# Designing a minibinder against an SsgA family protein

Our target is a sporulation and cell division protein of the SsgA family, from Pseudonocardiaceae.

The target sequence: MAANTVRQERFIDLLSERAPVLSRWSYSPDEPYSITVEFQTSPDDWITWVFARDLLLAGLQAPAGVGDVRFVPFEDEGDRLLLFQVESDQGRASWFLNRDDAEEFATMTLDAVPVGAESEHFDMDALIAGLTDV

The site has two main parts. One is a strand running from I47 to A52, with S34, D54 and the stretch from V66 to V69 nearby. The other is a largely hydrophobic surface near the C-terminus, formed by F122 and a helix carrying M124, L127, I128 and L131.

We start from this 70-residue minibinder: MKEKLKEALEKLKEYFENKYGFEDLEPEADVDEDGNIEIYFYEDKDDPPVVYISIKKGEPPKIFFGRRLR

In silico complex, binder last:
């Protein structure tokens, strides 16, 4: 299987009670365990969040969170949505997005690097392989 | 077996600290009777873990973390 080093990017609207915020979702096979989300809080201020791809995959199926990032799938009047919660020193912020858009992004990352193939791009499995040899 | 676990925890600690900027990670690991392993990393023991790793026999590991970068 040939490694794909090309960055994958999609733009997804983050919705709230306020105006929507455009976010840039990124995945690189060189960093196969993580997803990056960037968005502006002001014209000159960009915020970057990184989280595990497994967290997004789990969050699309059921509430999942660790550290400063949490995802909760839900429906509102027939719309399939995903709650995206973040925490920082300045408090908690919540956004929601179209769950189909998040699923499409997740599928794109899986087409580039399937689950279980991450070690072909980084030697994480070698670090923990001894733990699974029981 | 405990030495393999200890070595793996140190390498994982260094990976997450160097790659994602976590600070002074403290590991805790639970091994169940079937050999499944759950690893937690804390930046502060009074707070919830910031990294969680689930290792089940015969399955790829699942890795969970989330944080703000600058």
């Amino acid at each position: 299987m040939a490694a794909n080093t090309v960055r994958q990017e999609r733009f997804i609207d983050l919705l709230s009670e306020r105006a929507p915020v455009l976010s840039r979702w990124s995945y690189s096979p060189d960093e196969p365990y993580s997803i990056t989300v960037e968005f502006q809080t002001s014209p000159d201020d960009w915020i970057t969040w990184v989280f595990a791809r497994d967290l997004l995959l789990a969050g699309l199926q059921a509430p999942a969170g660790v550290g400063d990032v949490r995802f909760v799938p839900f429906e509102d009047e027939g719309d399939r949505l995903l709650l995206f919660q973040v925490e920082s020193d300045q408090g908690r912020a919540s956004w929601f997005l179209n769950r189909d858009d998040a699923e499409e992004f997740a599928t794109m990352t899986l087409d580039a690097v399937p689950v279980g193939a991450e070690s072909e791009h980084f030697d994480m499995d070698a670090l923990i392989a001894g733990l699974t040899d029981v | 077996m405990k030495e393999k676990l200890k070595e793996a925890l140190e390498k994982l600690k260094e990976y997450f600290e160097n790659k994602y900027g976590f600070e002074d990670l403290e590991p805790e690991a639970d091994v169940d009777e079937d050999g499944n392993i759950e690893i937690y990393f804390y930046e502060d023991k009074d707070d919830p873990p910031v990294v969680y790793i689930s290792i089940k026999k015969g399955e790829p590991p699942k890795i969970f973390f989330g944080r703000r970068l600058r």

Its first helix lies against the target's C-terminal surface, while its tail pairs with the target strand through backbone hydrogen bonds. Nothing here has been made or tested, so every structure and binding effect is a prediction. Each round applies replacements to the best design so far, which we call the reference.

## Round 1: L5M

We begin in the binder's helix, where L5 rests against target L131, and put in methionine. Predicted binding is essentially unchanged. M5 meets the same leucine, so one flexible hydrophobic side chain seems to serve about as well as the other. The starting design remains the reference.

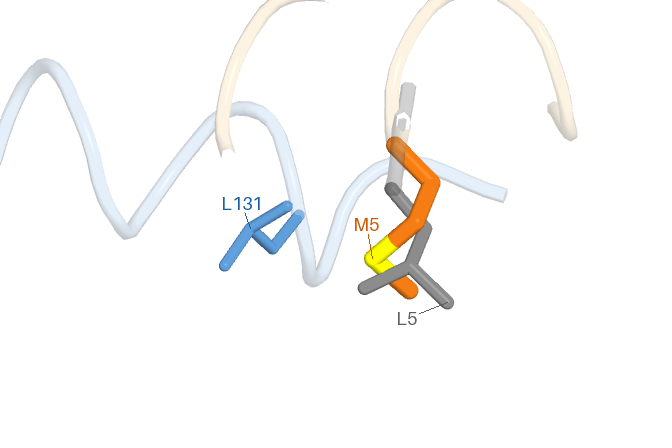
L5M beside target L131, with the old side chain in gray, the new one in orange and target residues in blue. Dashes in these pictures mark polar contacts in a single prediction; only those that persist from model to model count as bonds in the text.

## Round 2: I53M

Binder I53 sits in the third strand and has no consistent contact with the target. With methionine here, the design is predicted to bind more tightly.

M53 only grazes target M124, but other contacts shift. Binder K62 reaches target D54, F65 reaches target V50, and G66 adds a backbone hydrogen bond to target V66, while the helix gives up two contacts. Perhaps the unbranched side chain lets the tail settle more closely. I53M joins the reference.

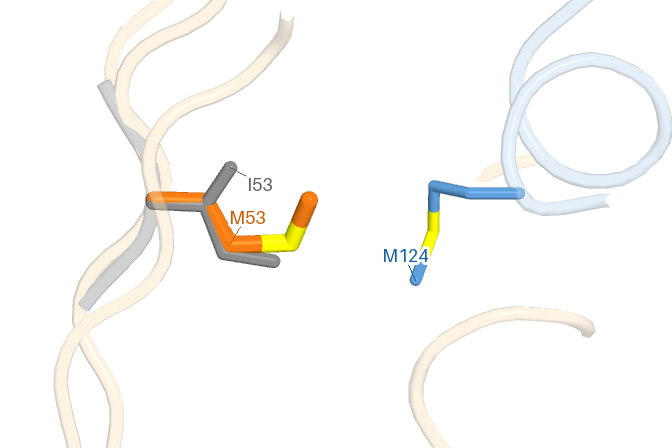
I53M with target M124.

## Round 3: R67H + R68H

Now we move to the binder's tail. R67 makes a backbone hydrogen bond to target V50, and R68 lies across target I47 and W49. Turning both into histidine is predicted to diminish binding.

H67 keeps the backbone bond. H68 still touches target W49 and bonds to the backbone of target D68, but loses I47. Shorter reach may matter, as may losing positive charge against an acidic target, though we cannot separate the two replacements. We keep the reference.

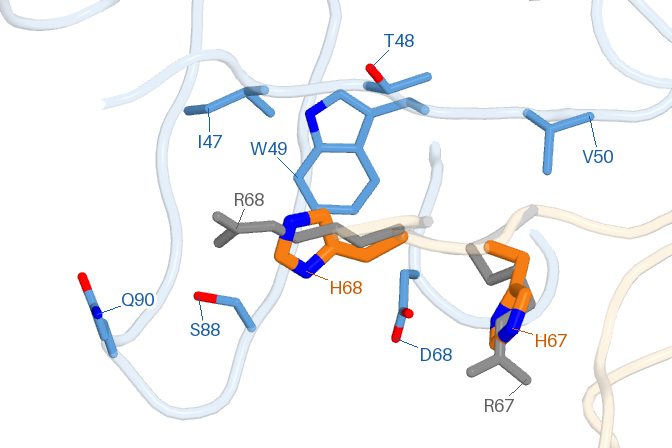
R67H + R68H with target I47, W49, V50 and D68.

## Round 4: P60S + R67Y + L69F

In the binder, P60 touches target G116, R67 pairs with the backbone of target V50, and L69 bonds to the backbone of target T48 while contacting T48 and V50. Replacing all three leaves predicted binding about where it was.

Both backbone bonds survive. Y67 picks up side-chain contact with target V50, F69 loses it, and S60 only skims the target. These positions may be tolerant, or gains and losses may cancel. None of the three is carried forward.

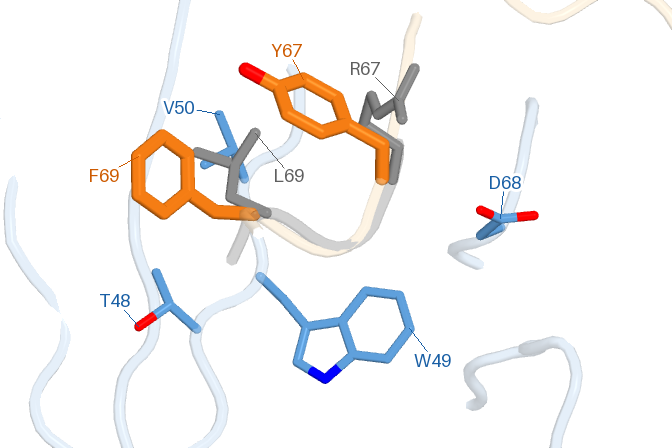
R67Y + L69F with target T48, W49, V50 and D68.

## Round 5: G66V + L69R

Binder G66 forms backbone hydrogen bonds with target V66 and D68, and L69 holds the tail's end against target T48 and V50. With valine and arginine in their places, predicted binding is weaker.

R69 preserves the leucine's contacts. The new valine presses against target W49, F51 and V69, but both of the glycine's bonds disappear. Glycine probably lets the backbones approach closely here, although this pair does not isolate that effect. The reference stands.

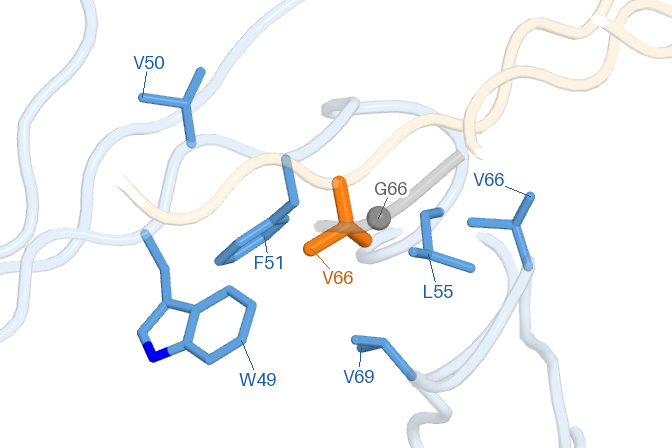
G66V among target W49, F51, V66 and V69.

## Round 6: K19R

Near the end of the binder's helix, K19 forms a salt bridge with target E31. Arginine makes no appreciable difference to predicted binding. It keeps the bridge, as its positive charge would suggest, and also touches target F122. That extra contact apparently adds little, and we leave the reference as it is.

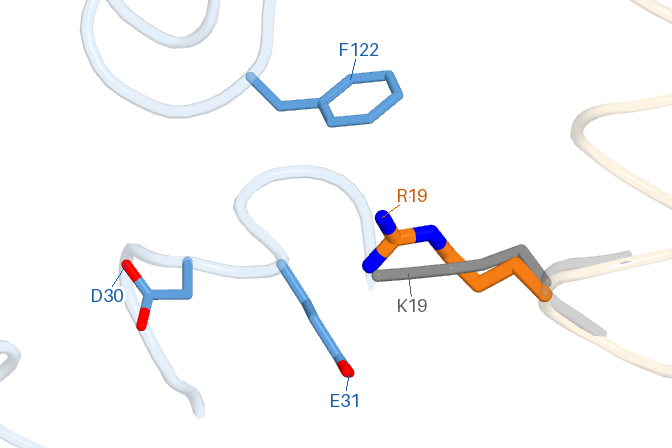
K19R with target D30, E31 and F122.

## Round 7: Y15W + F64M + F65L

Here three aromatic binder residues change. Y15 covers target F122, M124 and L127, and F64 meets target D54, L55 and V66. F65 lies over target V50, F51 and A52, with a backbone bond to A52. This design is predicted to bind much more weakly.

W15 and M64 keep the same partners, while L65 loses its packing against target A52. Binder I63 and G66 each lose a hydrogen bond too. The flat phenylalanine rings may help seat the tail, but any of the three replacements could contribute. All are dropped.

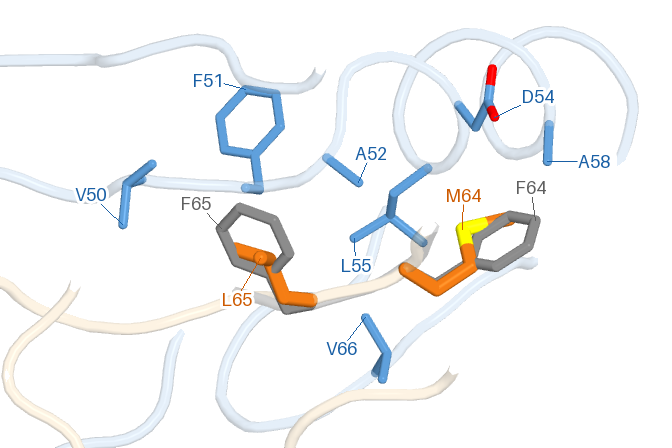
F64M + F65L with target V50, F51, A52, D54, L55 and V66.

## Round 8: K4E + V50D

Next come two positions at the rim. Binder K4 lightly touches target G130 and L131, and binder V50 lightly touches target V66 and G67. Making both acidic is predicted to boost binding.

E4 and D50 remain at the margins, so the contacts do not explain the gain, and we cannot credit either one alone. Both enter the reference, alongside I53M.

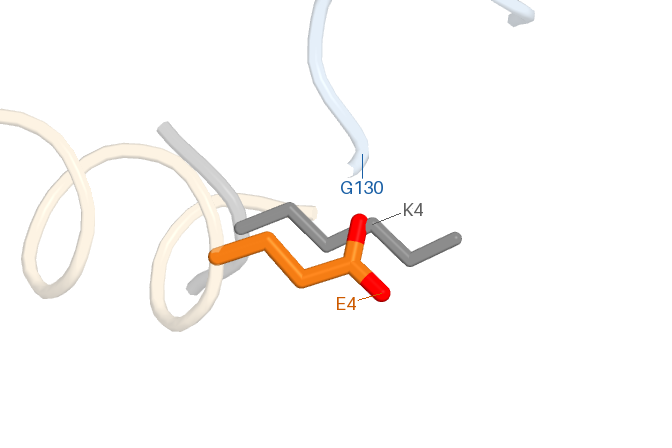
K4E beside target G130.

## Round 9: L5M + K19R + E23D

We return to binder L5, against target L131, and K19, bridged to target E31, and also shorten E23, a loop residue with no lasting target contact. Together, these replacements are expected to help binding.

M5 keeps its contact, R19 leans on target F122 without the salt bridge, and D23 stays clear of the target. Binder A8 gains contact with target G130, hinting at a small adjustment of the helix. L5M and K19R each made little difference on earlier references, so the cause could be E23D, the combination or the changed background. We carry all three forward.

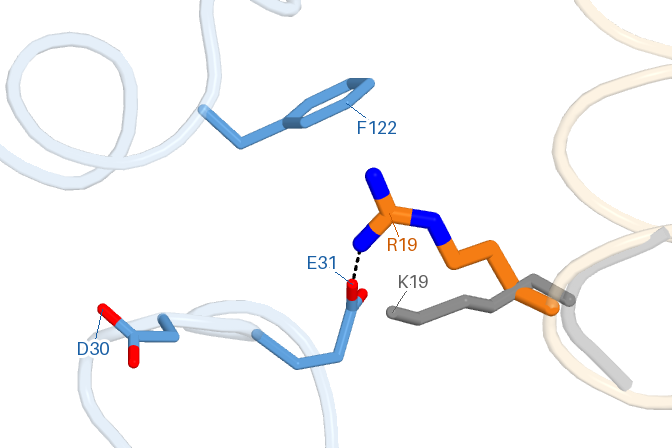
K19R near target D30, E31 and F122.

## Round 10: A8V + Y15W + F65I

Binder A8 fits against target G130 and L131, Y15 covers target F122, M124 and L127, and F65 lies along target V50 to A52. When all three change, predicted binding is far weaker.

W15 retains its partners, but V8 loses target G130. I65 keeps only its backbone bond, suggesting that a branched side chain cannot cover the strand as the ring does. The blame may be shared, and the reference stays.

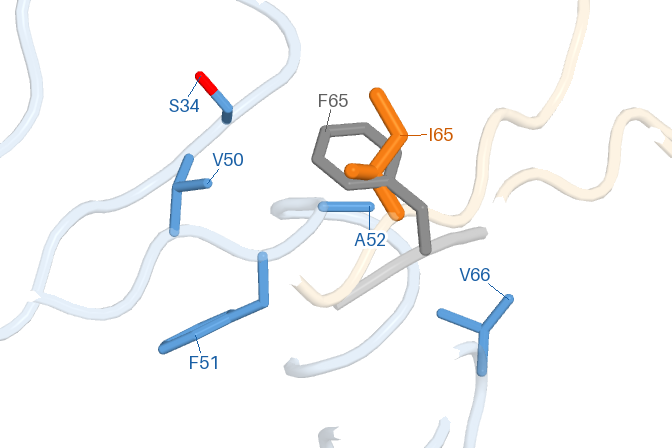
F65I with target S34, V50, F51, A52 and V66.

## Round 11: I63R

Binder I63 nestles against target Y33 and M124 and hydrogen-bonds through the backbone to target D54. Arginine here is predicted to diminish binding sharply.

Yet R63 keeps those contacts and adds salt bridges to target D54, E118 and D125. Why might that fail to help? Drawing a charge into a partly hydrophobic niche costs it contact with water, and the bridges may not repay that cost. The binder's helix also loses contacts with target L127, G130 and L131. We keep isoleucine.

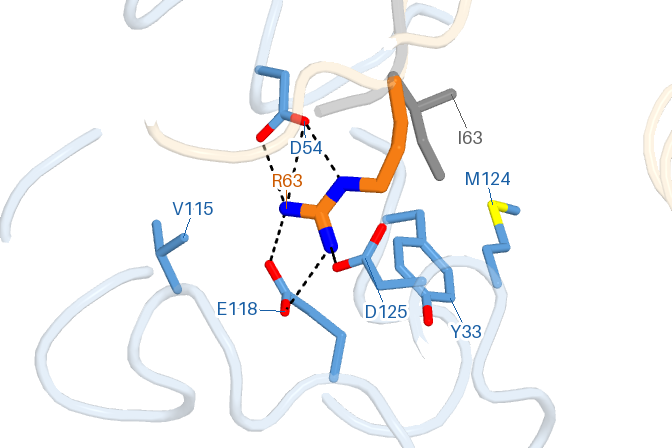
I63R among target Y33, D54, E118, M124 and D125.

## Round 12: F64I + G66V

Binder F64 sits against target D54, L55 and V66, and G66 supplies two backbone bonds to the target. This pair of replacements is expected to hurt binding severely.

I64 touches the same residues as the ring did. The valine again trades both bonds for contact with target W49, F51 and V69. That repeated pattern supports a need for glycine, though F64I may add its own cost. Neither is kept.

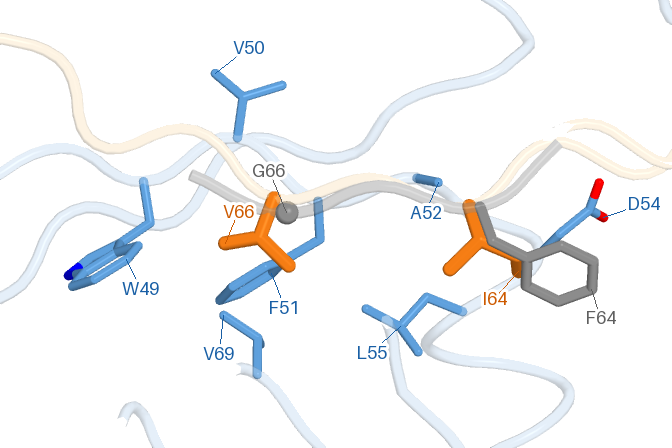
F64I + G66V with target W49, F51, D54, L55 and V69.

## Round 13: R19M + V51I + F65L

In the reference, binder R19 touches target F122, V51 just brushes target V66, and F65 covers target V50 to A52. The triple replacement is predicted to bind more weakly.

M19 moves to target E31, and I51 stays peripheral. L65 again loses packing against target A52, and binder G66 loses its bond to target V66. That bond has gone in every design lacking F65, which suggests the ring helps position its neighbor. The reference is unchanged.

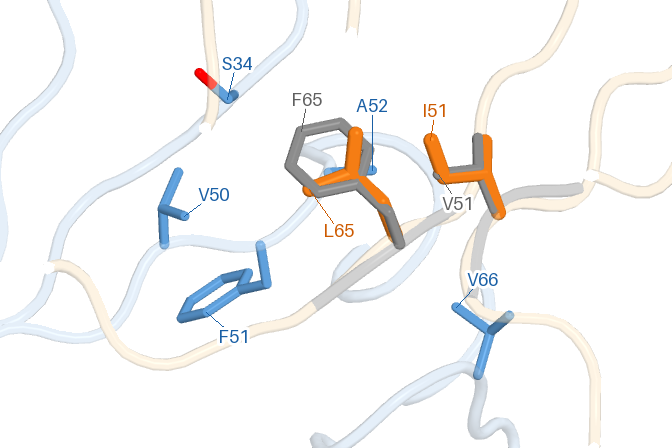
V51I + F65L with target V50, F51, A52 and V66.

## Round 14: R68P

Binder R68 stretches over target I47 and W49. Proline alone at this position is predicted to diminish binding.

P68 touches target W49 and D68 but, like histidine earlier, misses I47. Arginine's length and charge probably both suit this spot, and proline may also constrain the strand awkwardly. R68 stays.

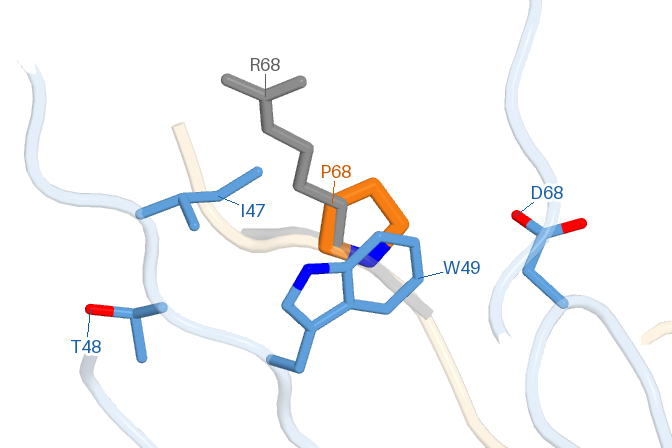
R68P with target I47, W49 and D68.

## Round 15: Y15Q + K62A + R67M

Binder Y15 spans target F122, M124 and L127, K62 lies against target D54, and R67 pairs with target V50. With these three replaced, predicted binding is much weaker.

M67 keeps the backbone bond, but Q15 and A62 hardly reach the target. Binder L12 and Y20 lose contacts as well. Removing the ring plausibly loosens the helix, though two positive charges vanish at the same time. We keep the reference.

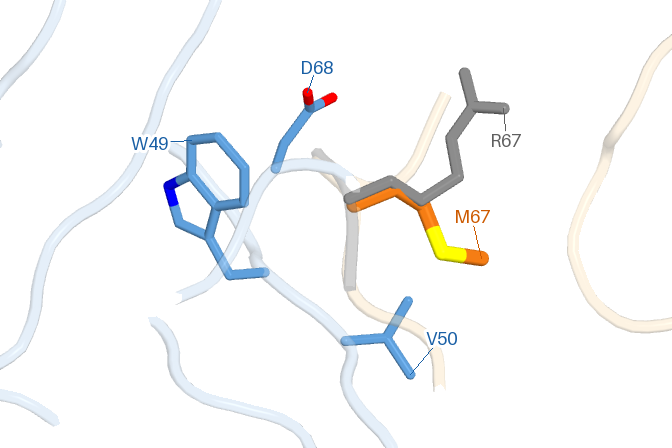
R67M with target W49, V50 and D68.

## Round 16: K2L + Y15R

Binder K2 only grazes target V134, while Y15 covers the patch of target F122, M124 and L127. This combination is predicted to bind far more weakly.

L2 makes no consistent contact. R15 merely skims target F122, D123 and L127, and binder L12 again loses target I128. Given how peripheral position 2 is, the likelier cause is putting a charged chain on a hydrophobic patch. Both replacements are dropped.

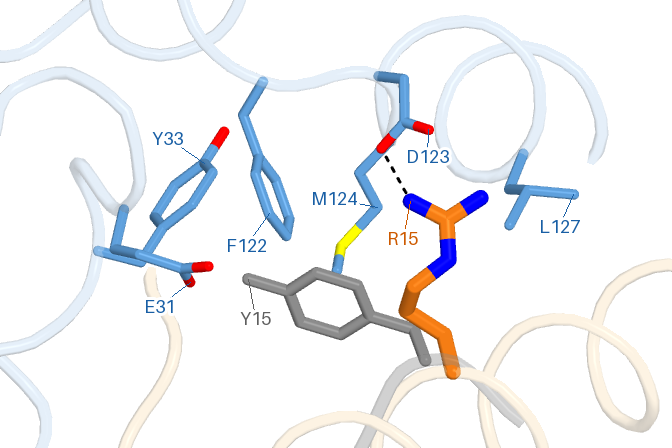
Y15R with target F122, D123, M124 and L127.

## Round 17: Y20K

Binder Y20 hydrogen-bonds to target S34 and rests against S34 and V50. Lysine is expected to hurt binding greatly.

K20 keeps a hydrogen bond to target S34 and gains a salt bridge to target E31, but the ring's packing is gone. Binder K62 and G66 lose contacts too. Tyrosine seems valuable because it offers a polar tip and a broad hydrophobic face together. Y20 stays.

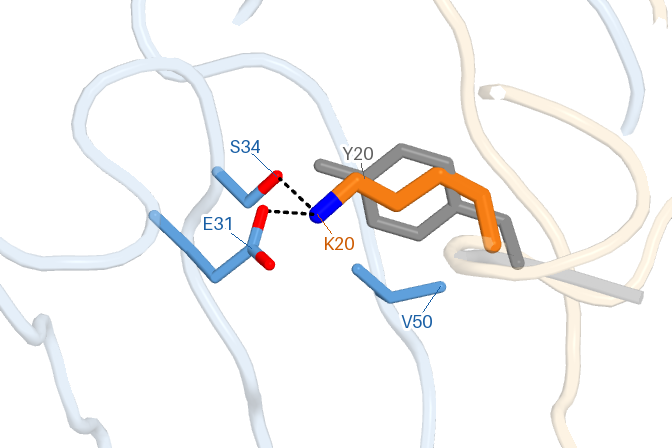
Y20K with target E31, S34 and V50.

## The overall best design

The best design comes from round 9 and carries K4E + L5M + K19R + E23D + V50D + I53M. It is predicted to bind much more tightly than the starting design, and its interface is modelled with confidence.

Its sequence: MKEEMKEALEKLKEYFENRYGFDDLEPEADVDEDGNIEIYFYEDKDDPPDVYMSIKKGEPPKIFFGRRLR

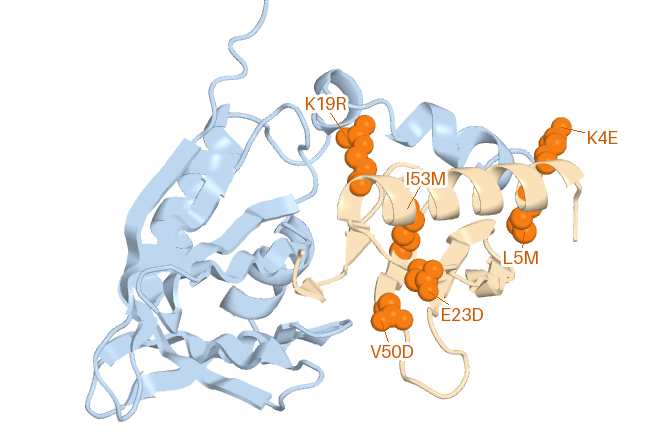
The final complex, with the target in pale blue, the binder in pale orange and side chains that differ from the start as orange spheres.

## What this target wants from a binder

Along the target strand, the predictions favor a tail that preserves backbone pairing through binder positions 65, 66, 67 and 69. They favor compact, hydrophobic I63, phenylalanines at 64 and 65, glycine at 66, and a long arginine at 68 to reach target I47 and W49. The support for 64 to 66 comes from combined replacements only.

On the target's C-terminal surface, they favor a hydrophobic helix face built from binder M5, A8, L9, L12 and Y15, with Y20 linking to target S34 and V50. Every design replacing Y15 has far weaker predicted binding, even with tryptophan, although other replacements always came along.

The predicted gains come from the margins: methionine at binder position 53, and groups of replacements at the rim. The predictions argue against crowding G66, shortening R68, or trading the packing of I63 or Y20 for a charge, even when that charge finds a salt bridge.